Swapping side chains on a minibinder for a DUF952 protein

How does a small protein grip a surface covered in charge? This site on a DUF952 domain-containing protein from Actinomycetes mixes aspartates and glutamates with arginines and histidines, spread over helices and loops. Water already suits these groups, so a binder must compensate for whatever water it displaces.

Target sequence: MTEILHVAFRSQWFGSDGADAVAAAPYPVSGRGLTVADEGYVHCATRAQLAGVLERHYADVDPAELTVLVLDTALIEADGVEVRFEDTHGAGEDFPHVYAELRPSWVTRTEPVPAT

Starting minibinder, 88 residues: MTKLEELIEKAIRAFEIFIWSVKQFIKATKRYIYTLKQLRKVKDPGSPRGERLQRARRSAKSKIKYYGRLANFHLRKYLRLLAKIKAQ

The predicted pose of the binder on its target:
Amino acid sequence: MTEILHVAFRSQWFGSDGADAVAAAPYPVSGRGLTVADEGYVHCATRAQLAGVLERHYADVDPAELTVLVLDTALIEADGVEVRFEDTHGAGEDFPHVYAELRPSWVTRTEPVPAT
Amino acid sequence: MTKLEELIEKAIRAFEIFIWSVKQFIKATKRYIYTLKQLRKVKDPGSPRGERLQRARRSAKSKIKYYGRLANFHLRKYLRLLAKIKAQ
């Protein structure tokens, strides 16, 4: 089973209080400042790609405000949702995209983003 | 080695990300303009095509704003790192 990762603000995934016990619903986020309604999919990354995503998109953010959602592609696909590896930035590197809003049932665990 | 080598590597990387962000900004701007032009041609904005174009327009507009901020952030980071390099 292939795991893929999504970087989320803790306040958006766990709600405004940042509680770790229960995911907040709904989570319409595709990526930072983007919605699935407008994008059509959720931006994800492989483990190898995570550092680059943090560096490019989250360098201005305190890591304590973030969490990494670890997703199981088999669970996503079992629900009839497509996962595609695509190069939407034209950089010659494919990134995983989940073609629906993320569901808590697809998240096997969360991981902290290490402090700098 | 050293603090100087780390600063130089970080500065180069910041500038590379700045350039990448500018490319994304330009791509989003071109797509935004295209969707505005196509929307002027649509008779029924509630049609499937009209709805797809409106989503594409909103996405492009959000990306212009986002990548513009990202480009500015990484350029400022680059300049701060250059100042540190010059102080070595």

Every structure here is a computed model of binder and target together, and every outcome is a prediction from such models, not a measurement. The binder meets the target with helices 1 and 2. Each variant is made from the best design so far and compared with it.

1. What happens with I17N/F73V, a swap on each helix? Prediction: a large gain, and both are carried forward. Binder Ile17 rests against target Glu55 and Arg56, whereas Asn17 hydrogen-bonds to Arg56. On helix 2, Phe73 covers target Ala59 and Asp60, while the smaller valine meets only Asp60. The added polarity or the reduced bulk could be responsible; this variant cannot separate them.

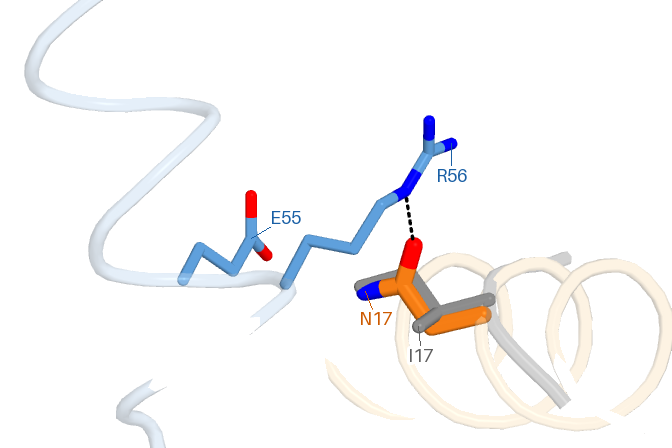
I17N beside target Glu55 and Arg56, with the old side chain gray, the new one orange and target residues blue. Each close-up shows one of several predicted models, with close polar atoms joined by dashes; the discussion ignores those that don't recur across predictions.

2. How does W20A on helix 1 fare? Prediction: it ranks far worse. Binder Trp20 lies against target Arg56, His57 and His89, and with alanine the model finds no reliable placement for the binder. Broad aromatic rings suit the flat faces of arginine and histidine, so this one is probably an anchor.

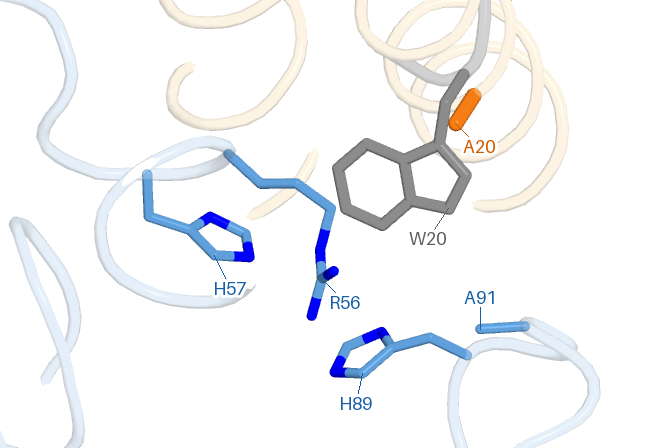
W20A with target Arg56, His57 and His89.

3. What does R69F do on helix 2? Prediction: it is computed to be strongly favorable and joins the best design so far. Binder Arg69 has no consistent partner, but Phe69 settles against target Arg32. The swap plausibly helps by supplying a nonpolar surface while removing a positive charge near that arginine.

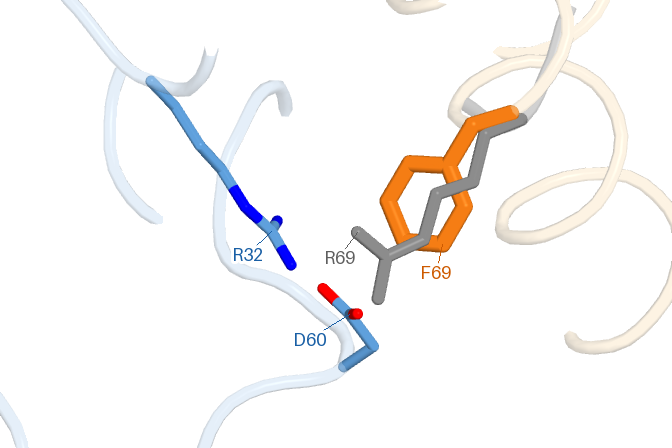
R69F with target Arg32 and Asp60.

4. What about W20Y? Prediction: harmless but no better, so tryptophan stays. Binder Tyr20 still leans on target Arg56, gives up His57, and meets His89 through a hydrogen bond. A smaller aromatic ring with a hydroxyl apparently does a comparable job.

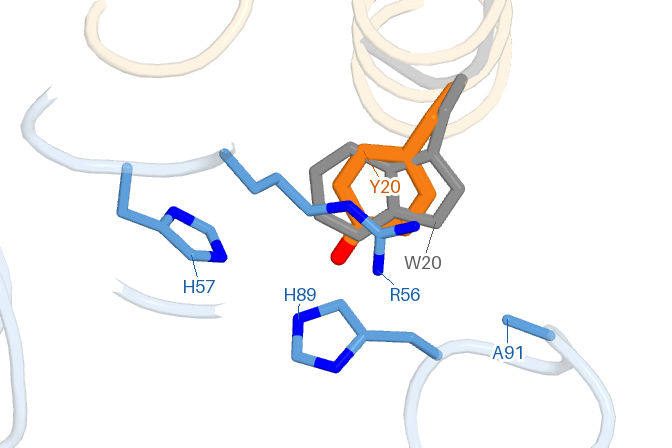
W20Y with target Arg56, His57 and His89.

5. Does R55A on helix 2 change the ranking? Prediction: it ranks worse. Binder Arg55 lies against target Asp38, while alanine only grazes Ala37 and Asp38. The loss probably reflects shorter reach and less positive charge beside an acidic target helix.

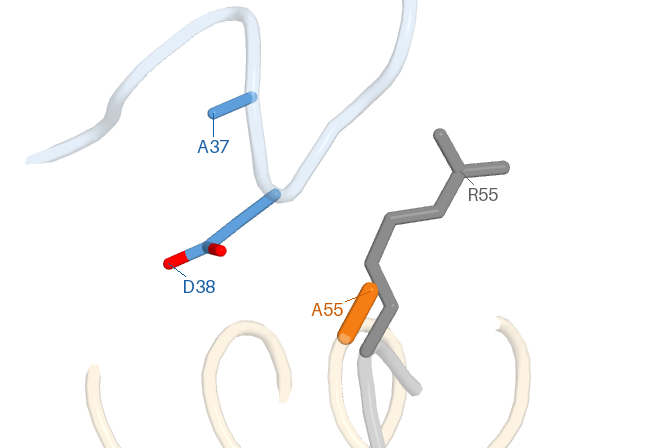
R55A with target Ala37 and Asp38.

6. How does A56R/F69H, both on helix 2, compare? Prediction: the pair is computed to be unfavorable. Binder position 56 has no lasting target contact as either residue. His69 hydrogen-bonds to target Asp60 in place of phenylalanine's contact with Arg32. That makes F69H the likelier cause, though this variant alone cannot establish it.

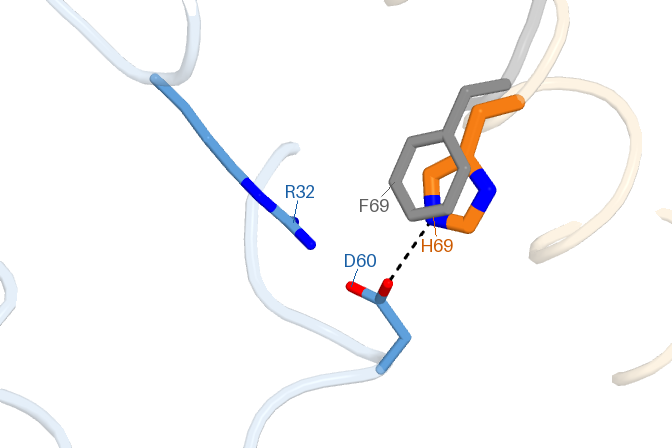
F69H with target Arg32 and Asp60.

7. What follows from K63N on helix 2? Prediction: a large loss. Binder Lys63 forms a salt bridge with target Glu39, whereas the short, neutral asparagine scarcely reaches Glu39 or Leu34. Binder Ser59 also slips off target Asp38. A long, positive side chain seems important at this acidic patch.

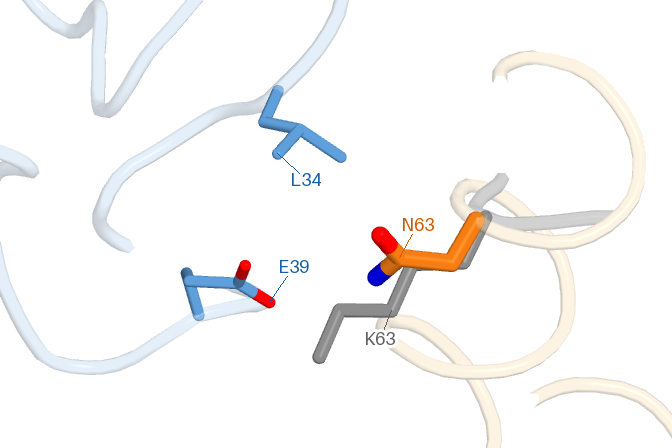
K63N with target Leu34 and Glu39.

8. And Y67P, further along helix 2? Prediction: it ranks far worse. Binder Tyr67 hydrogen-bonds to target His89, but proline keeps no regular contact, and the salt bridge from binder Arg58 to target Asp38 also disappears. Proline lacks the backbone NH that helices rely on, so distortion may add to the damage.

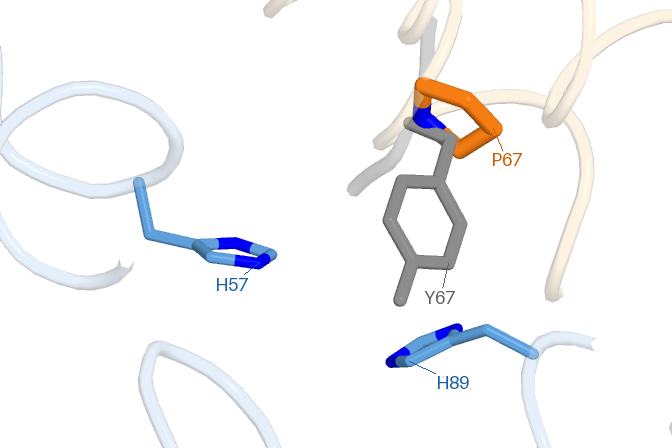
Y67P with target His57 and His89.

9. Where does Q24G on helix 1 land? Prediction: below the best design so far. Binder Gln24 rests against target His89 and hydrogen-bonds to its backbone. Glycine does neither, which probably loosens the hold on this loop, and its flexibility may also weaken the helix.

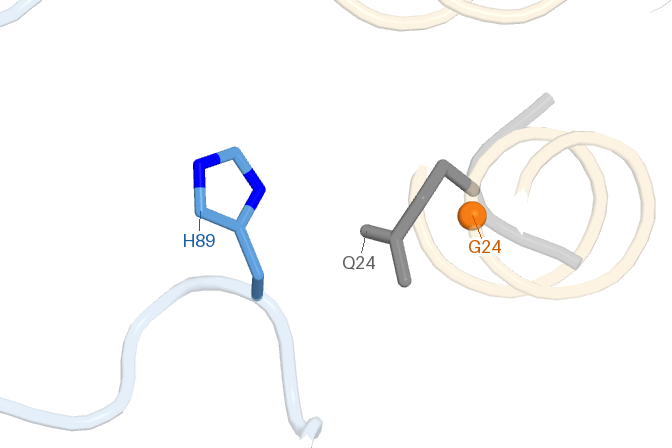
Q24G with target His89.

10. What is the effect of N17Y? Prediction: essentially neutral, so asparagine remains. Binder Tyr17 trades the hydrogen bond to target Arg56 for one to Glu55 and lies against both residues. The extra contact brings no evident benefit, suggesting a tolerant position.

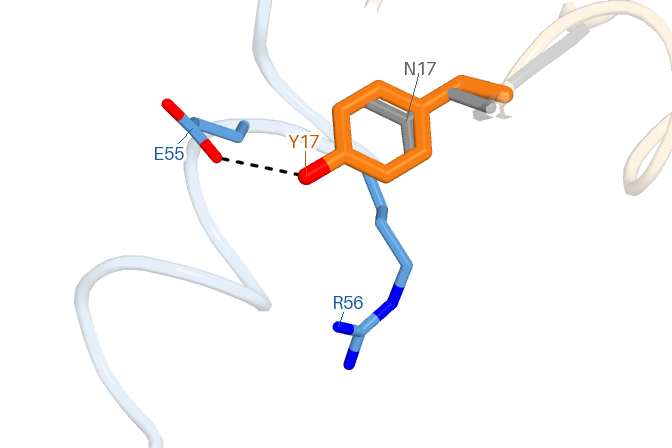
N17Y with target Glu55 and Arg56.

11. How does F69H fare alone? Prediction: it is computed to be unfavorable. Binder His69 again exchanges contact with target Arg32 for a hydrogen bond to Asp60, so this swap could account for the loss in variant 6. The bond may not repay the cost of stripping water from these polar groups.

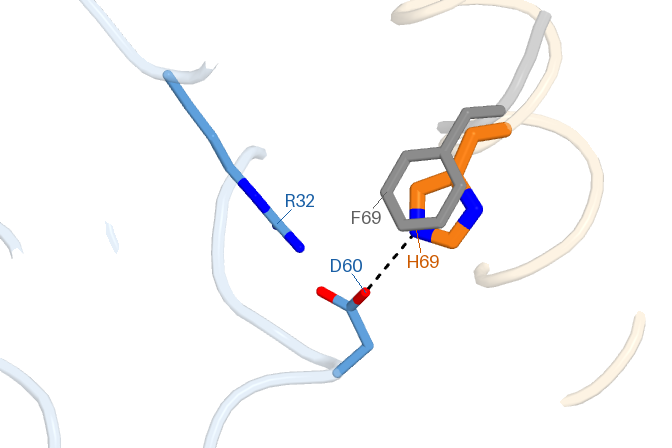
F69H beside target Arg32 and Asp60.

12. What about Y66R/F69H on helix 2? Prediction: it ranks worse. Like the tyrosine it replaces, binder Arg66 touches target Arg32 and hydrogen-bonds to His57. It adds a bond to Arg32's backbone but brings like charges together. Binder His69 again bonds to target Asp60. Since F69H already ranks worse alone, the arginine's own effect is unclear.

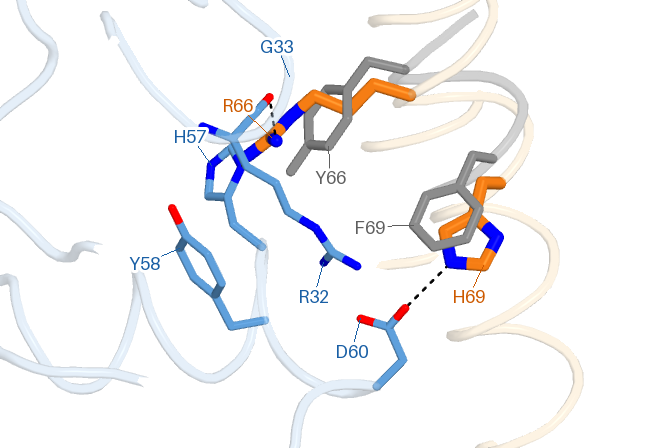
Y66R/F69H with target Arg32, Gly33, His57, Tyr58 and Asp60.

13. What does Q24Y bring? Prediction: a loss. Binder Tyr24 preserves glutamine's contacts with target His89, but its neighbors shift. Binder Trp20 loses touch with His89, and binder Lys27 moves its hydrogen bond from the backbone of target Thr88 to that of His89. The bulky ring may crowd this corner of the interface.

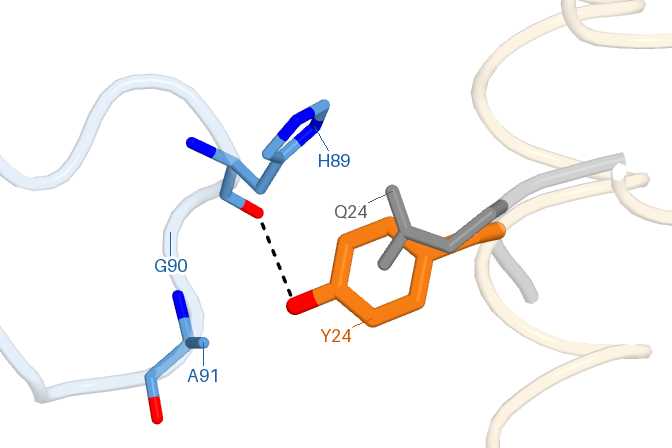
Q24Y with target His89, Gly90 and Ala91.

14. How does Q24N/S59N, spanning both helices, rank? Prediction: worse than the best design so far. Binder Asn24, a carbon shorter than glutamine, only brushes target His89. Binder Asn59 keeps serine's hydrogen bond to target Glu39 and bonds to the backbone of Asp38 instead of resting against that residue. Lost reach at position 24 would agree with Q24G, but neither swap is isolated.

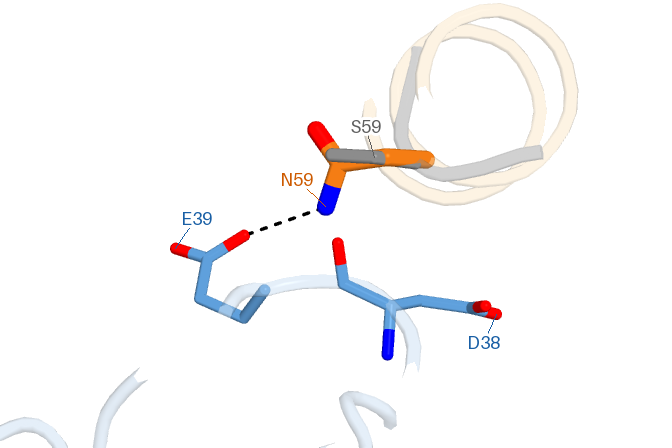
S59N with target Asp38 and Glu39.

15. What happens with V73Y? Prediction: it is computed to be strongly unfavorable. Binder Tyr73 keeps valine's contact with target Asp60 and extends to Ala59, bonding to its backbone. Meanwhile, binder Phe69 leaves target Arg32 and binder Leu70 leaves target His57. A large ring here may disturb how helix 2 sits, which also fits the predicted gain when Phe73 is replaced in variant 1.

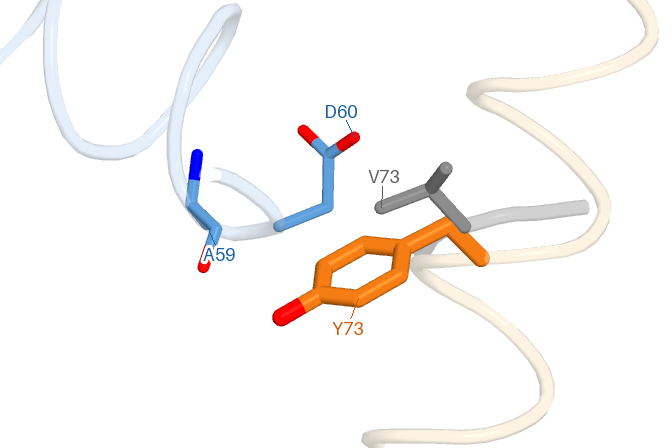
V73Y with target Ala59 and Asp60.

16. Does H74N on helix 2 make a difference? Prediction: it is harmful. Both binder residues hydrogen-bond to the backbone of target Arg56, but only histidine also nestles against that residue. The ring's surface seems to contribute something beyond the bond.

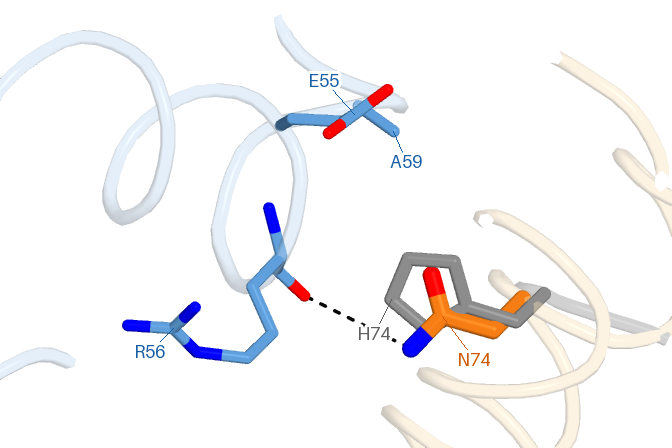
H74N with target Glu55, Arg56 and Ala59.

17. How does N17T compare? Prediction: about level, and asparagine is kept. Binder Thr17 touches target Arg56 without asparagine's hydrogen bond. Together with N17Y, this suggests that no particular bond is required here.

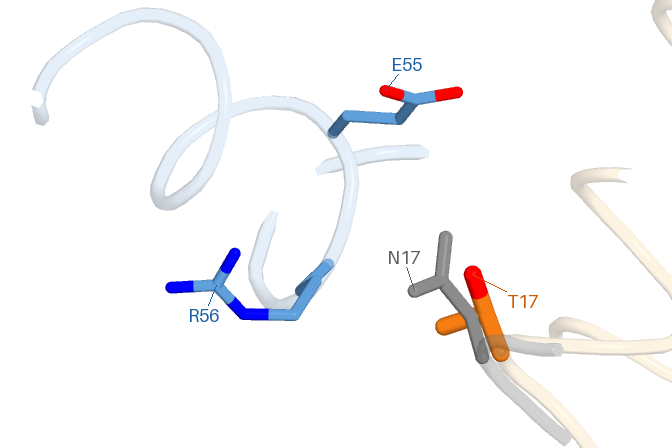
N17T with target Glu55 and Arg56.

18. What does Y66L do? Prediction: it ranks better and is carried forward. Binder Leu66 stays against target Arg32 but gives up His57, which now hydrogen-bonds to binder Tyr67. Binder Lys63 gains contact with target Leu34, and binder Phe69 moves from target Arg32 to Asp60. Leucine is smaller and favors helices, so it may let its neighbors settle more comfortably.

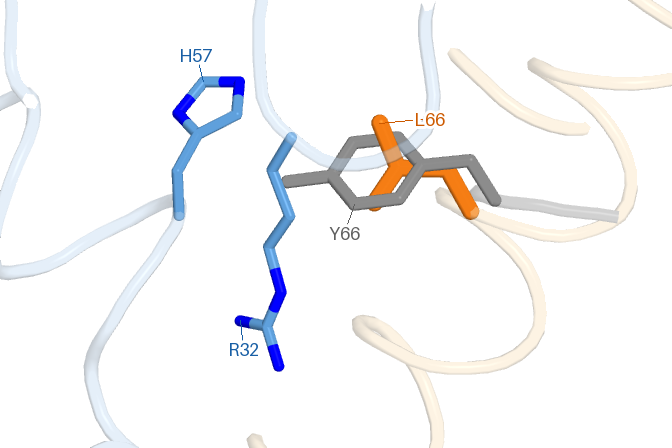
Y66L with target Arg32 and His57.

The best design overall carries I17N/Y66L/R69F/F73V. It ranks far better than the start, and its interface is predicted with confidence.

Final sequence: MTKLEELIEKAIRAFENFIWSVKQFIKATKRYIYTLKQLRKVKDPGSPRGERLQRARRSAKSKIKLYGFLANVHLRKYLRLLAKIKAQ

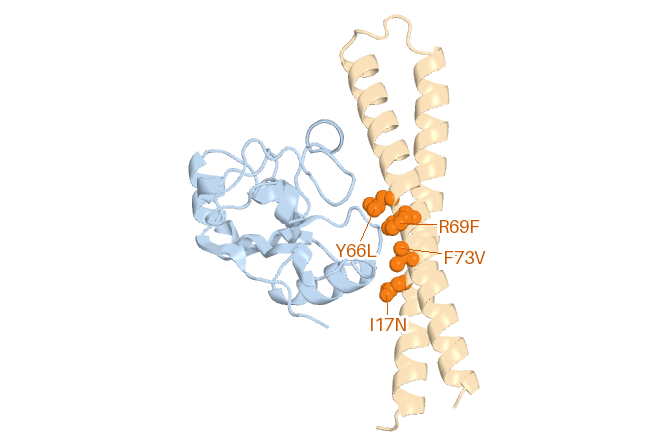
The final complex, with the target pale blue, the binder pale orange and side chains that differ from the start as orange spheres.

So what does this target want from a binder? On helix 1, the predictions favor an aromatic anchor, tryptophan or tyrosine, at position 20 by target Arg56 and His89. Glutamine at 24 appears to have the reach for the His89 backbone without excess bulk. Position 17 is permissive, accepting asparagine, threonine or tyrosine.

On helix 2, they favor long, positive side chains at 55 and 63, facing target Asp38 and Glu39. Further along, they prefer nonpolar residues despite the charges on target Arg32 and Asp60: leucine at 66, phenylalanine at 69 and a compact valine at 73. Binder Tyr67 and His74 are worth keeping for their modeled contacts with target His57 and Arg56, respectively.

The predictions argue against alanine at 20, trimming the positive side chains, proline within helix 2 and a large ring at 73. They also caution against choosing a swap for its hydrogen bond alone: histidine at 69 and tyrosine at 73 each form a new bond to the target, and both rank worse.